Q: What is the target?

A: An acyl-CoA thioesterase from Planococcus, or possibly one domain of it.

Q: And the site?

A: A stretch of beta strands and neighboring loops, with both hydrophobic and charged side chains.

Q: The target sequence is: MFISQPFDEFLEVRYERITDTSVKVTLPIKPIFTASSGFIRGGIISTLADAALRNAISPDEHGRPKVAAVDVNVTFLKKSKSTTLIARAFAVKEGANLTHADCIIHDEHDQVIAKAKAILFNH

The starting binder, a nanobody, is: QVQLVESGGGLVQAGGSLRLSCAASGSISIIYLMGWYRQAPGKQRELVAAINSGGGTDYADSVKGRFTLSRDNAKNTVYLQMNSLKPEDTAVYYCNVMSDRNYWGQGTQVTVSS

Backbone model:
């Protein structure tokens, strides 16, 4: 089960649960996601990272989120003209009140194009 | 360019143990993630275990408690200790390293006979 926002559904992201604390999210790139240069816009990459990080922790049995993002930081490592981006996110540390999660984004040619991290508040 | 050298696969009877090794060499920058995936015939490649730069680990539910992933940062090497092996663990095991790129090894066969 996944937490998806209407914008993520509009983008047609695809979710795959890896473990209770990790997720893979795939985004097919449409022309409107790119700048006139052909490079994928940073806002699209950031949306993918956010979708992956928020879904790193599996929701409860009723589909309710167990966490809420407090901080999301995205670092752009390489510009990309690729047709698909793949994000993998997982929890790296689970404290009593806060969970830290990491995310790595690569393209269909396996180039790592961005990384992200989040601080998530535990409900 | 990064090259991954995998070793330690083979044939073992159910209940046995194997230790896989994967060494990353070449022009290596920051390594964000290292680990192992596996693929059985007719199935999709699935995560087995992964470890990030900070030491956080992630294991497939099917291997928790039986497999242990460890890393030697000085050698850019990751080890998978596989205990209590089952026929269901039979697969090609691929080393995976995420650095400047998402690198994959050639794979090593693990076969667990009943």
């Amino acid at each position: 089960m996944f937490i998806s926002q209407p914008f993520d559904e509009f983008l047609e992201v695809r979710y795959e649960r890896i473990t209770d604390t990790s997720v893979k999210v795939t985004l097919p790139i449409k022309p409107i996601f790119t700048a006139s240069s052909g490079f994928i816009r940073g806002g699209i990459i950031s949306t993918l990272a956010d979708a992956a990080l928020r879904n790193a922790i599996s929701p409860d049995e009723h589909g309710r989120p167990k966490v809420a993002a407090v901080d999301v930081n995205v670092t752009f490592l390489k510009k990309s003209k690729s047709t698909t981006l793949i994000a993998r996110a997982f929890a790296v540390k689970e404290g009593a009140n806060l969970t830290h999660a990491d995310c790595i984004i690569h393209d269909e040619h396996d180039q790592v194009i961005a990384k992200a991290k989040a601080i998530l508040f535990n409900h | 360019q990064v090259q991954l050298v995998e070793s330690g696969g083979g044939l073992v009877q159910a209940g046995g143990s194997l230790r896989l090794s994967c060494a990353a060499s070449g022009s290596i920058s920051i390594i964000y993630l290292m680990g192992w995936y596996r693929q059985a015939p007719g199935k999709q490649r699935e995560l087995v275990a992964a470890i990030n730069s900070g030491g956080g680990t992630d294991y497939a539910d099917s291997v928790k408690g039986r497999f242990t992933l460890s890393r030697d940062n000085a050698k850019n090497t990751v080890y998978l200790q596989m205990n209590s092996l089952k026929p269901e663990d039979t697969a090609v095991y691929y080393c995976n390293v995420m650095s400047d790129r998402n690198y994959w090894g050639q794979g090593t066969q693990v076969t667990v006979s009943s």

How do they meet?

A: All structures and outcomes here are computed predictions, untested by experiment. Numbering is sequential along each chain, rather than by an antibody scheme. The binder's CDR1 and CDR2 loops cover a patch around target F90 and I104, its framework reaches target R88, and CDR3 runs alongside target residues H109 to V112.

Q: What does the binder replacement D58Y, in CDR2, do?

A: Predicted binding is greatly reduced. D58 hydrogen-bonds to target T19 and S22 and forms a salt bridge with R88. Tyrosine is bulkier and uncharged, so it probably suits that polar spot poorly, and no reliable pose emerges.

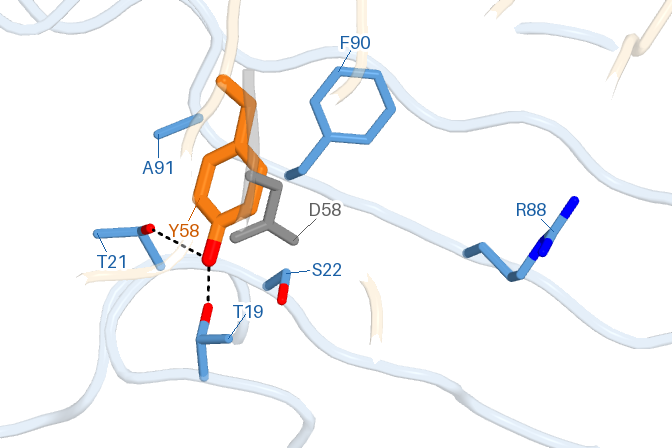
D58Y near target T19, S22 and R88, with the old side chain gray, the new one orange and target residues blue. Here and below, any dashes link polar atoms that lie close in one sampled model; the discussion ignores those that don't recur across predictions.

Q: And L33Y/N52S/D58Y?

A: Predicted binding is essentially unchanged, though the nanobody docks differently. L33, in CDR1, and N52, in CDR2, originally rest against target F90. Now Y33 contacts target I18, S22 and F90 and hydrogen-bonds to R88, S52 meets T19, and Y58 only grazes the surface. The new arrangement may compensate for losing D58. The starting design remains the current lead.

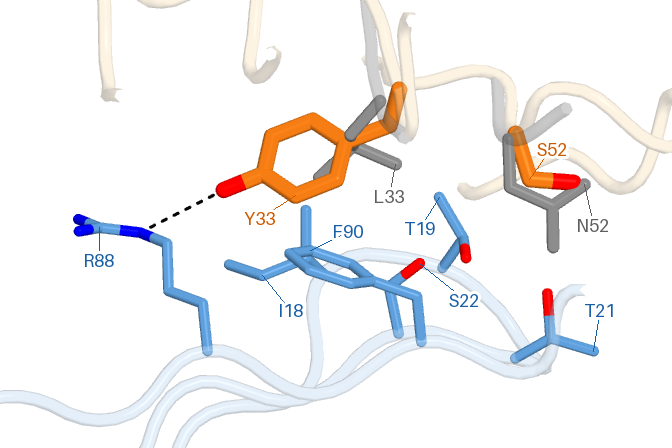
L33Y/N52S near target I18, T19, R88 and F90, with the old binder laid onto the new pose.

Q: What about D58M?

A: The calculation strongly disfavors it, and the binder's placement becomes uncertain. Methionine is flexible, so bulk may matter less than losing aspartate's charge and hydrogen bonds.

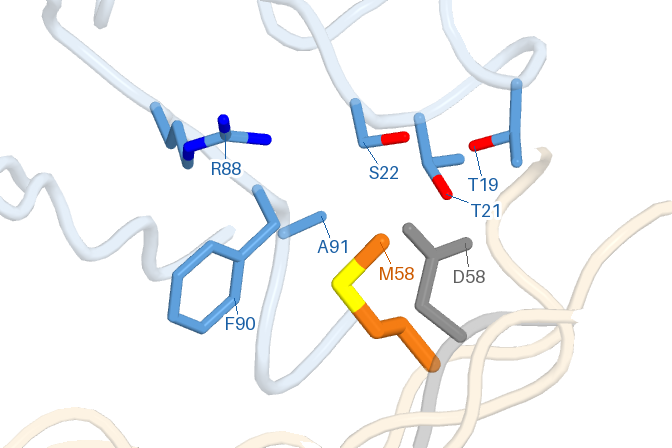
D58M beside target T19, S22 and R88.

Q: How does S53D, in CDR2, fare?

A: Predicted binding is improved, and this variant becomes the current lead. S53 has no consistent partner, while D53 sits near the like-charged target D102. Binder N102 also loses a hydrogen bond to target D110. These contacts do not explain the gain.

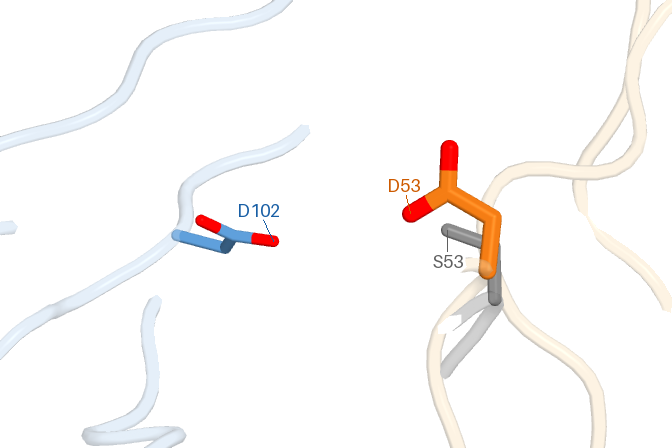
S53D next to target D102.

Q: What happens with Y32R, in CDR1?

A: It is disfavored by the calculation. Y32 lies against target L77, I104, V112 and K115. Arginine gives up that packing and brings a positive charge near K115, both plausible costs. Binder M98 also loses contact with target H106.

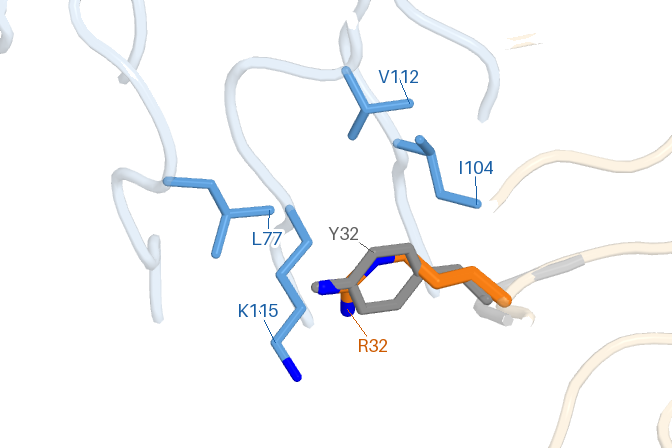
Y32R among target L77, I104, V112 and K115.

Q: And N102K, in CDR3?

A: Predicted binding stays about the same. Like asparagine, the lysine touches target D110 and pairs with it backbone to backbone. It adds packing and a hydrogen bond to target H106, without evident benefit, and is not carried forward at this step.

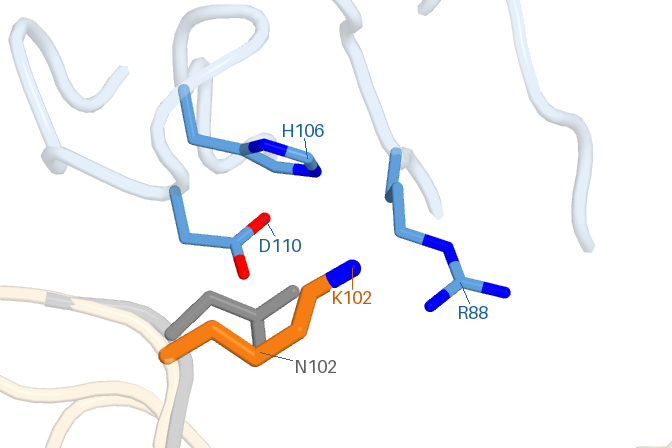
N102K with target R88, H106 and D110.

Q: What does M98L, also in CDR3, do?

A: Predicted binding is sharply reduced. M98 nestles against target I104 and H106, whereas the leucine variant has no dependable pose. Both residues are hydrophobic, so the fit may need methionine's longer, unbranched shape.

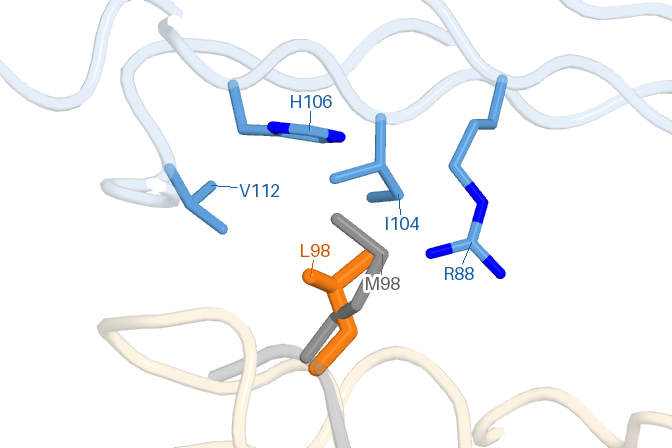
M98L near target I104, H106 and V112.

Q: How about Y32I/N52Y/N102Q?

A: This variant is heavily disfavored by the calculation, with no trustworthy docking. It removes the ring of Y32, enlarges N52, which in the current lead touches target F90 and hydrogen-bonds to target D102, and lengthens the side chain beside target D110. No single replacement can be blamed.

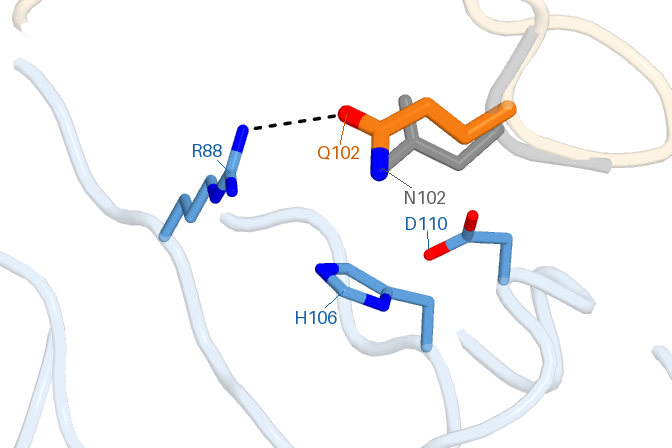
N102Q beside target R88, H106 and D110.

Q: What comes of G54D, in CDR2?

A: The calculation favors it, so it joins S53D in the current lead. Glycine makes no lasting contact, but aspartate forms a salt bridge with target K117. That attraction probably outweighs repulsion from nearby target D102.

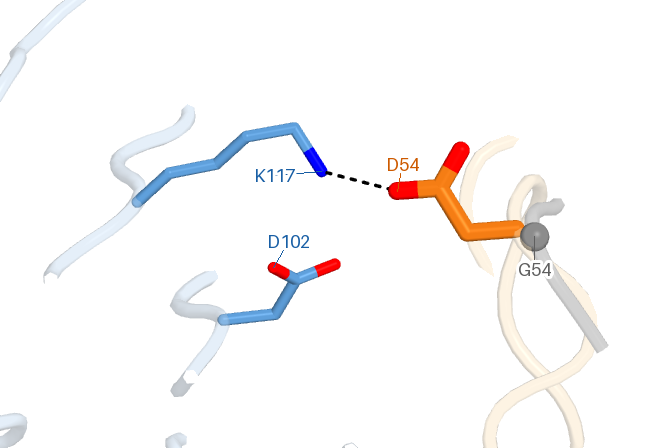
G54D with target D102 and K117.

Q: And D58L?

A: Predicted binding is reduced. Leucine keeps the contact that D58 now makes with target F90, but cannot hydrogen-bond to T19 and S22, again suggesting a need for polar chemistry. Binder D53 gains a salt bridge with target K117, while Y32 loses target V112 and N52 loses F90.

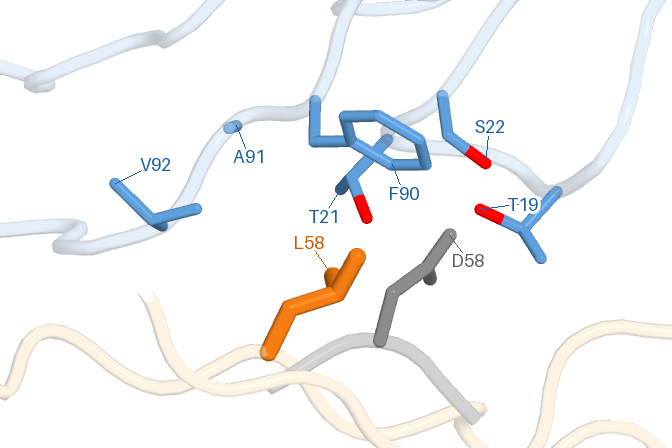
D58L near target T19, S22 and F90.

Q: What about G56W/T57I/N102K?

A: Together they are favored by the calculation, and all enter the current lead. In CDR2, G56 only skims target F90 and V92, whereas tryptophan spreads over both and reaches target H100. Position 57 stays peripheral, and K102 again engages target H106. Elsewhere, binder N52 packs against target D102, D53 pairs with target K117, and D58 loses its bond to target T19.

The tryptophan's broad hydrophobic contact is a plausible source of the gain, since N102K alone was neutral earlier, but no variant isolates it.

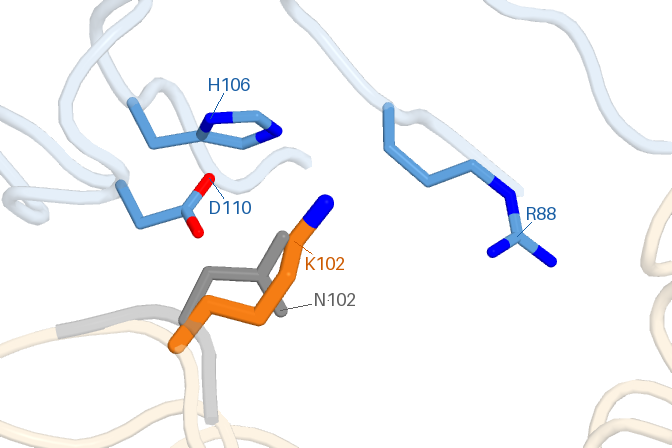
N102K alongside target R88, H106 and D110.

Q: How does L33V/W56Q/M98T fare?

A: It is disfavored by the calculation. V33 loses target F90, and T98 only brushes target I104 and V112. Q56 still contacts target F90 and V92 and gains a hydrogen bond to E94, but lets go of H100. Binder N52 loses packing too. Smaller side chains probably leave the interface underfilled, though their separate effects are unknown.

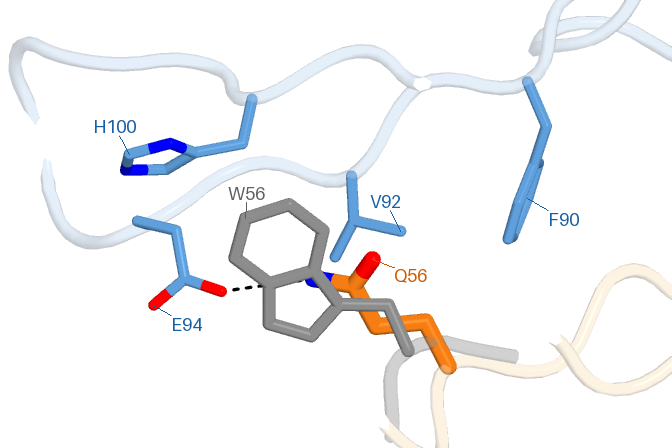
W56Q with target F90, V92, E94 and H100.

Q: What does Y32R do in the current lead?

A: Here predicted binding is greatly reduced. Arginine keeps tyrosine's contacts with target L77 and K115 but loses I104, and again sets like charges together at K115. This spot seems to prefer an uncharged side chain that packs well.

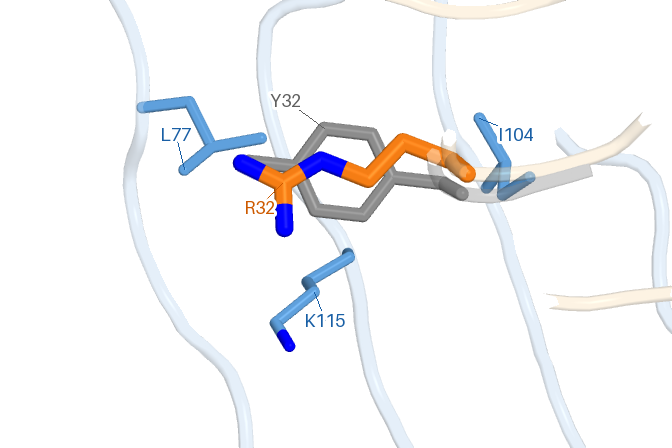
Y32R beside target L77, I104 and K115.

Q: And Y32F/N52F/D53S?

A: The calculation strongly disfavors the combination and cannot place the binder with confidence. The variant removes the hydroxyl of Y32, the group on N52 that hydrogen-bonds to target D102, and the charge on D53 that pairs with target K117. Any of these could matter.

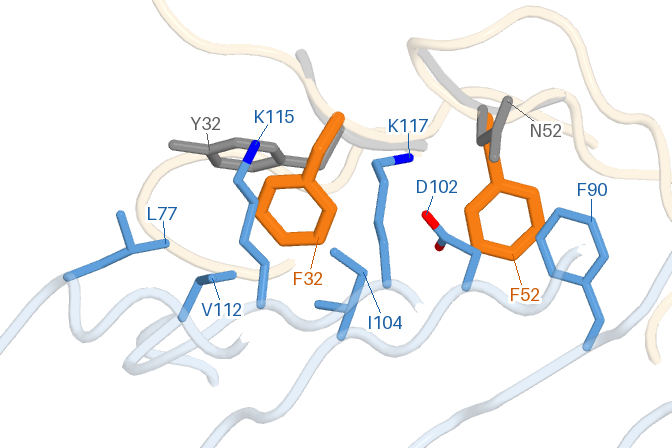
Y32F/N52F near target L77, F90, D102 and K115, with the variant laid onto the earlier design's pose.

Q: What about S99D, in CDR3?

A: Predicted binding is much reduced, and no convincing pose remains. S99 makes only slight contact with target V112, which explains little. A charge may be unwelcome beside that hydrophobic residue, or may disturb the loop.

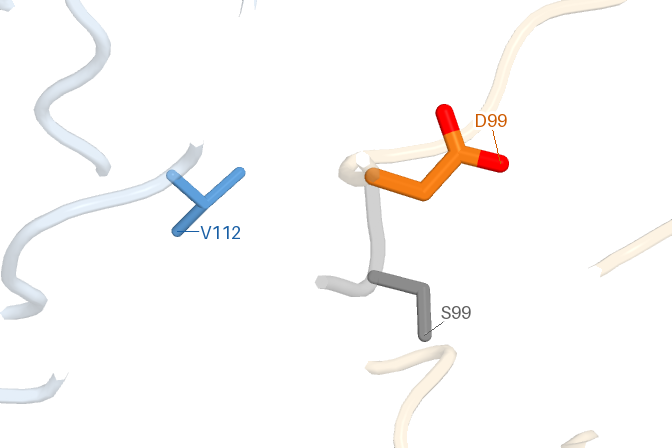
S99D near target V112, with the variant laid onto the earlier design's pose.

Q: And D100Y?

A: It is strongly disfavored by the calculation, which finds no reliable complex. Binder D100 bonds to target V112 backbone to backbone. Tyrosine has the same backbone atoms, so the effect may be indirect, through crowding or a changed CDR3 shape.

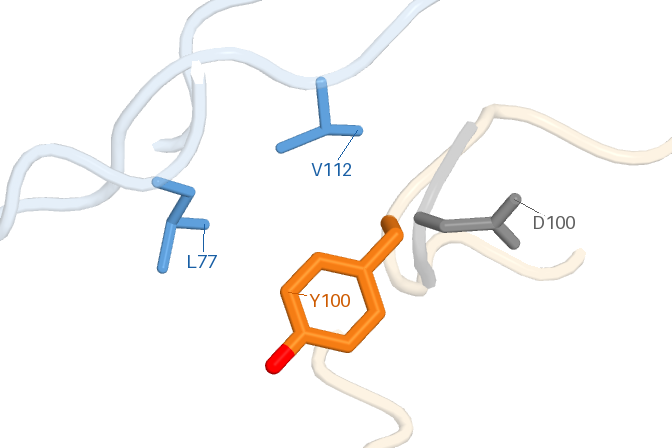
D100Y near target L77 and V112.

Q: Which design comes out best overall?

A: The one carrying S53D/G54D/G56W/T57I/N102K. Its predicted binding is greatly improved over the start, with moderate confidence in the modelled interface.

Its sequence is: QVQLVESGGGLVQAGGSLRLSCAASGSISIIYLMGWYRQAPGKQRELVAAINDDGWIDYADSVKGRFTLSRDNAKNTVYLQMNSLKPEDTAVYYCNVMSDRKYWGQGTQVTVSS

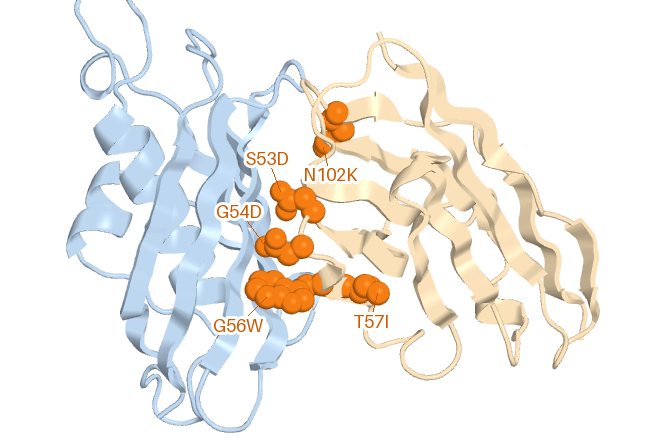
The whole final complex, with the target pale blue, the binder pale orange and side chains that differ from the start as orange spheres.

Q: So what does this target want from a binder?

A: The predictions favor well-filled hydrophobic contacts with matched charges around them. Binder Y32 covers target L77 and I104, the unbranched M98 fits against target I104 and H106, and L33 and W56 meet target F90, although those two are judged only in combinations.

Among the polar contacts, they favor binder aspartates at 53 and 54 near target K117, and at 58 facing target S22 and R88. Binder N52 hydrogen-bonds to target D102, and the unaltered framework residues Y37 and L47 meet target R88. CDR3 pairs its backbone with target D110 and V112, with either asparagine or lysine tolerated at binder position 102.

The predictions argue against arginine at binder position 32, leucine at 98, aspartate at 99, tyrosine at 100, and trading D58 alone for a hydrophobic or aromatic residue.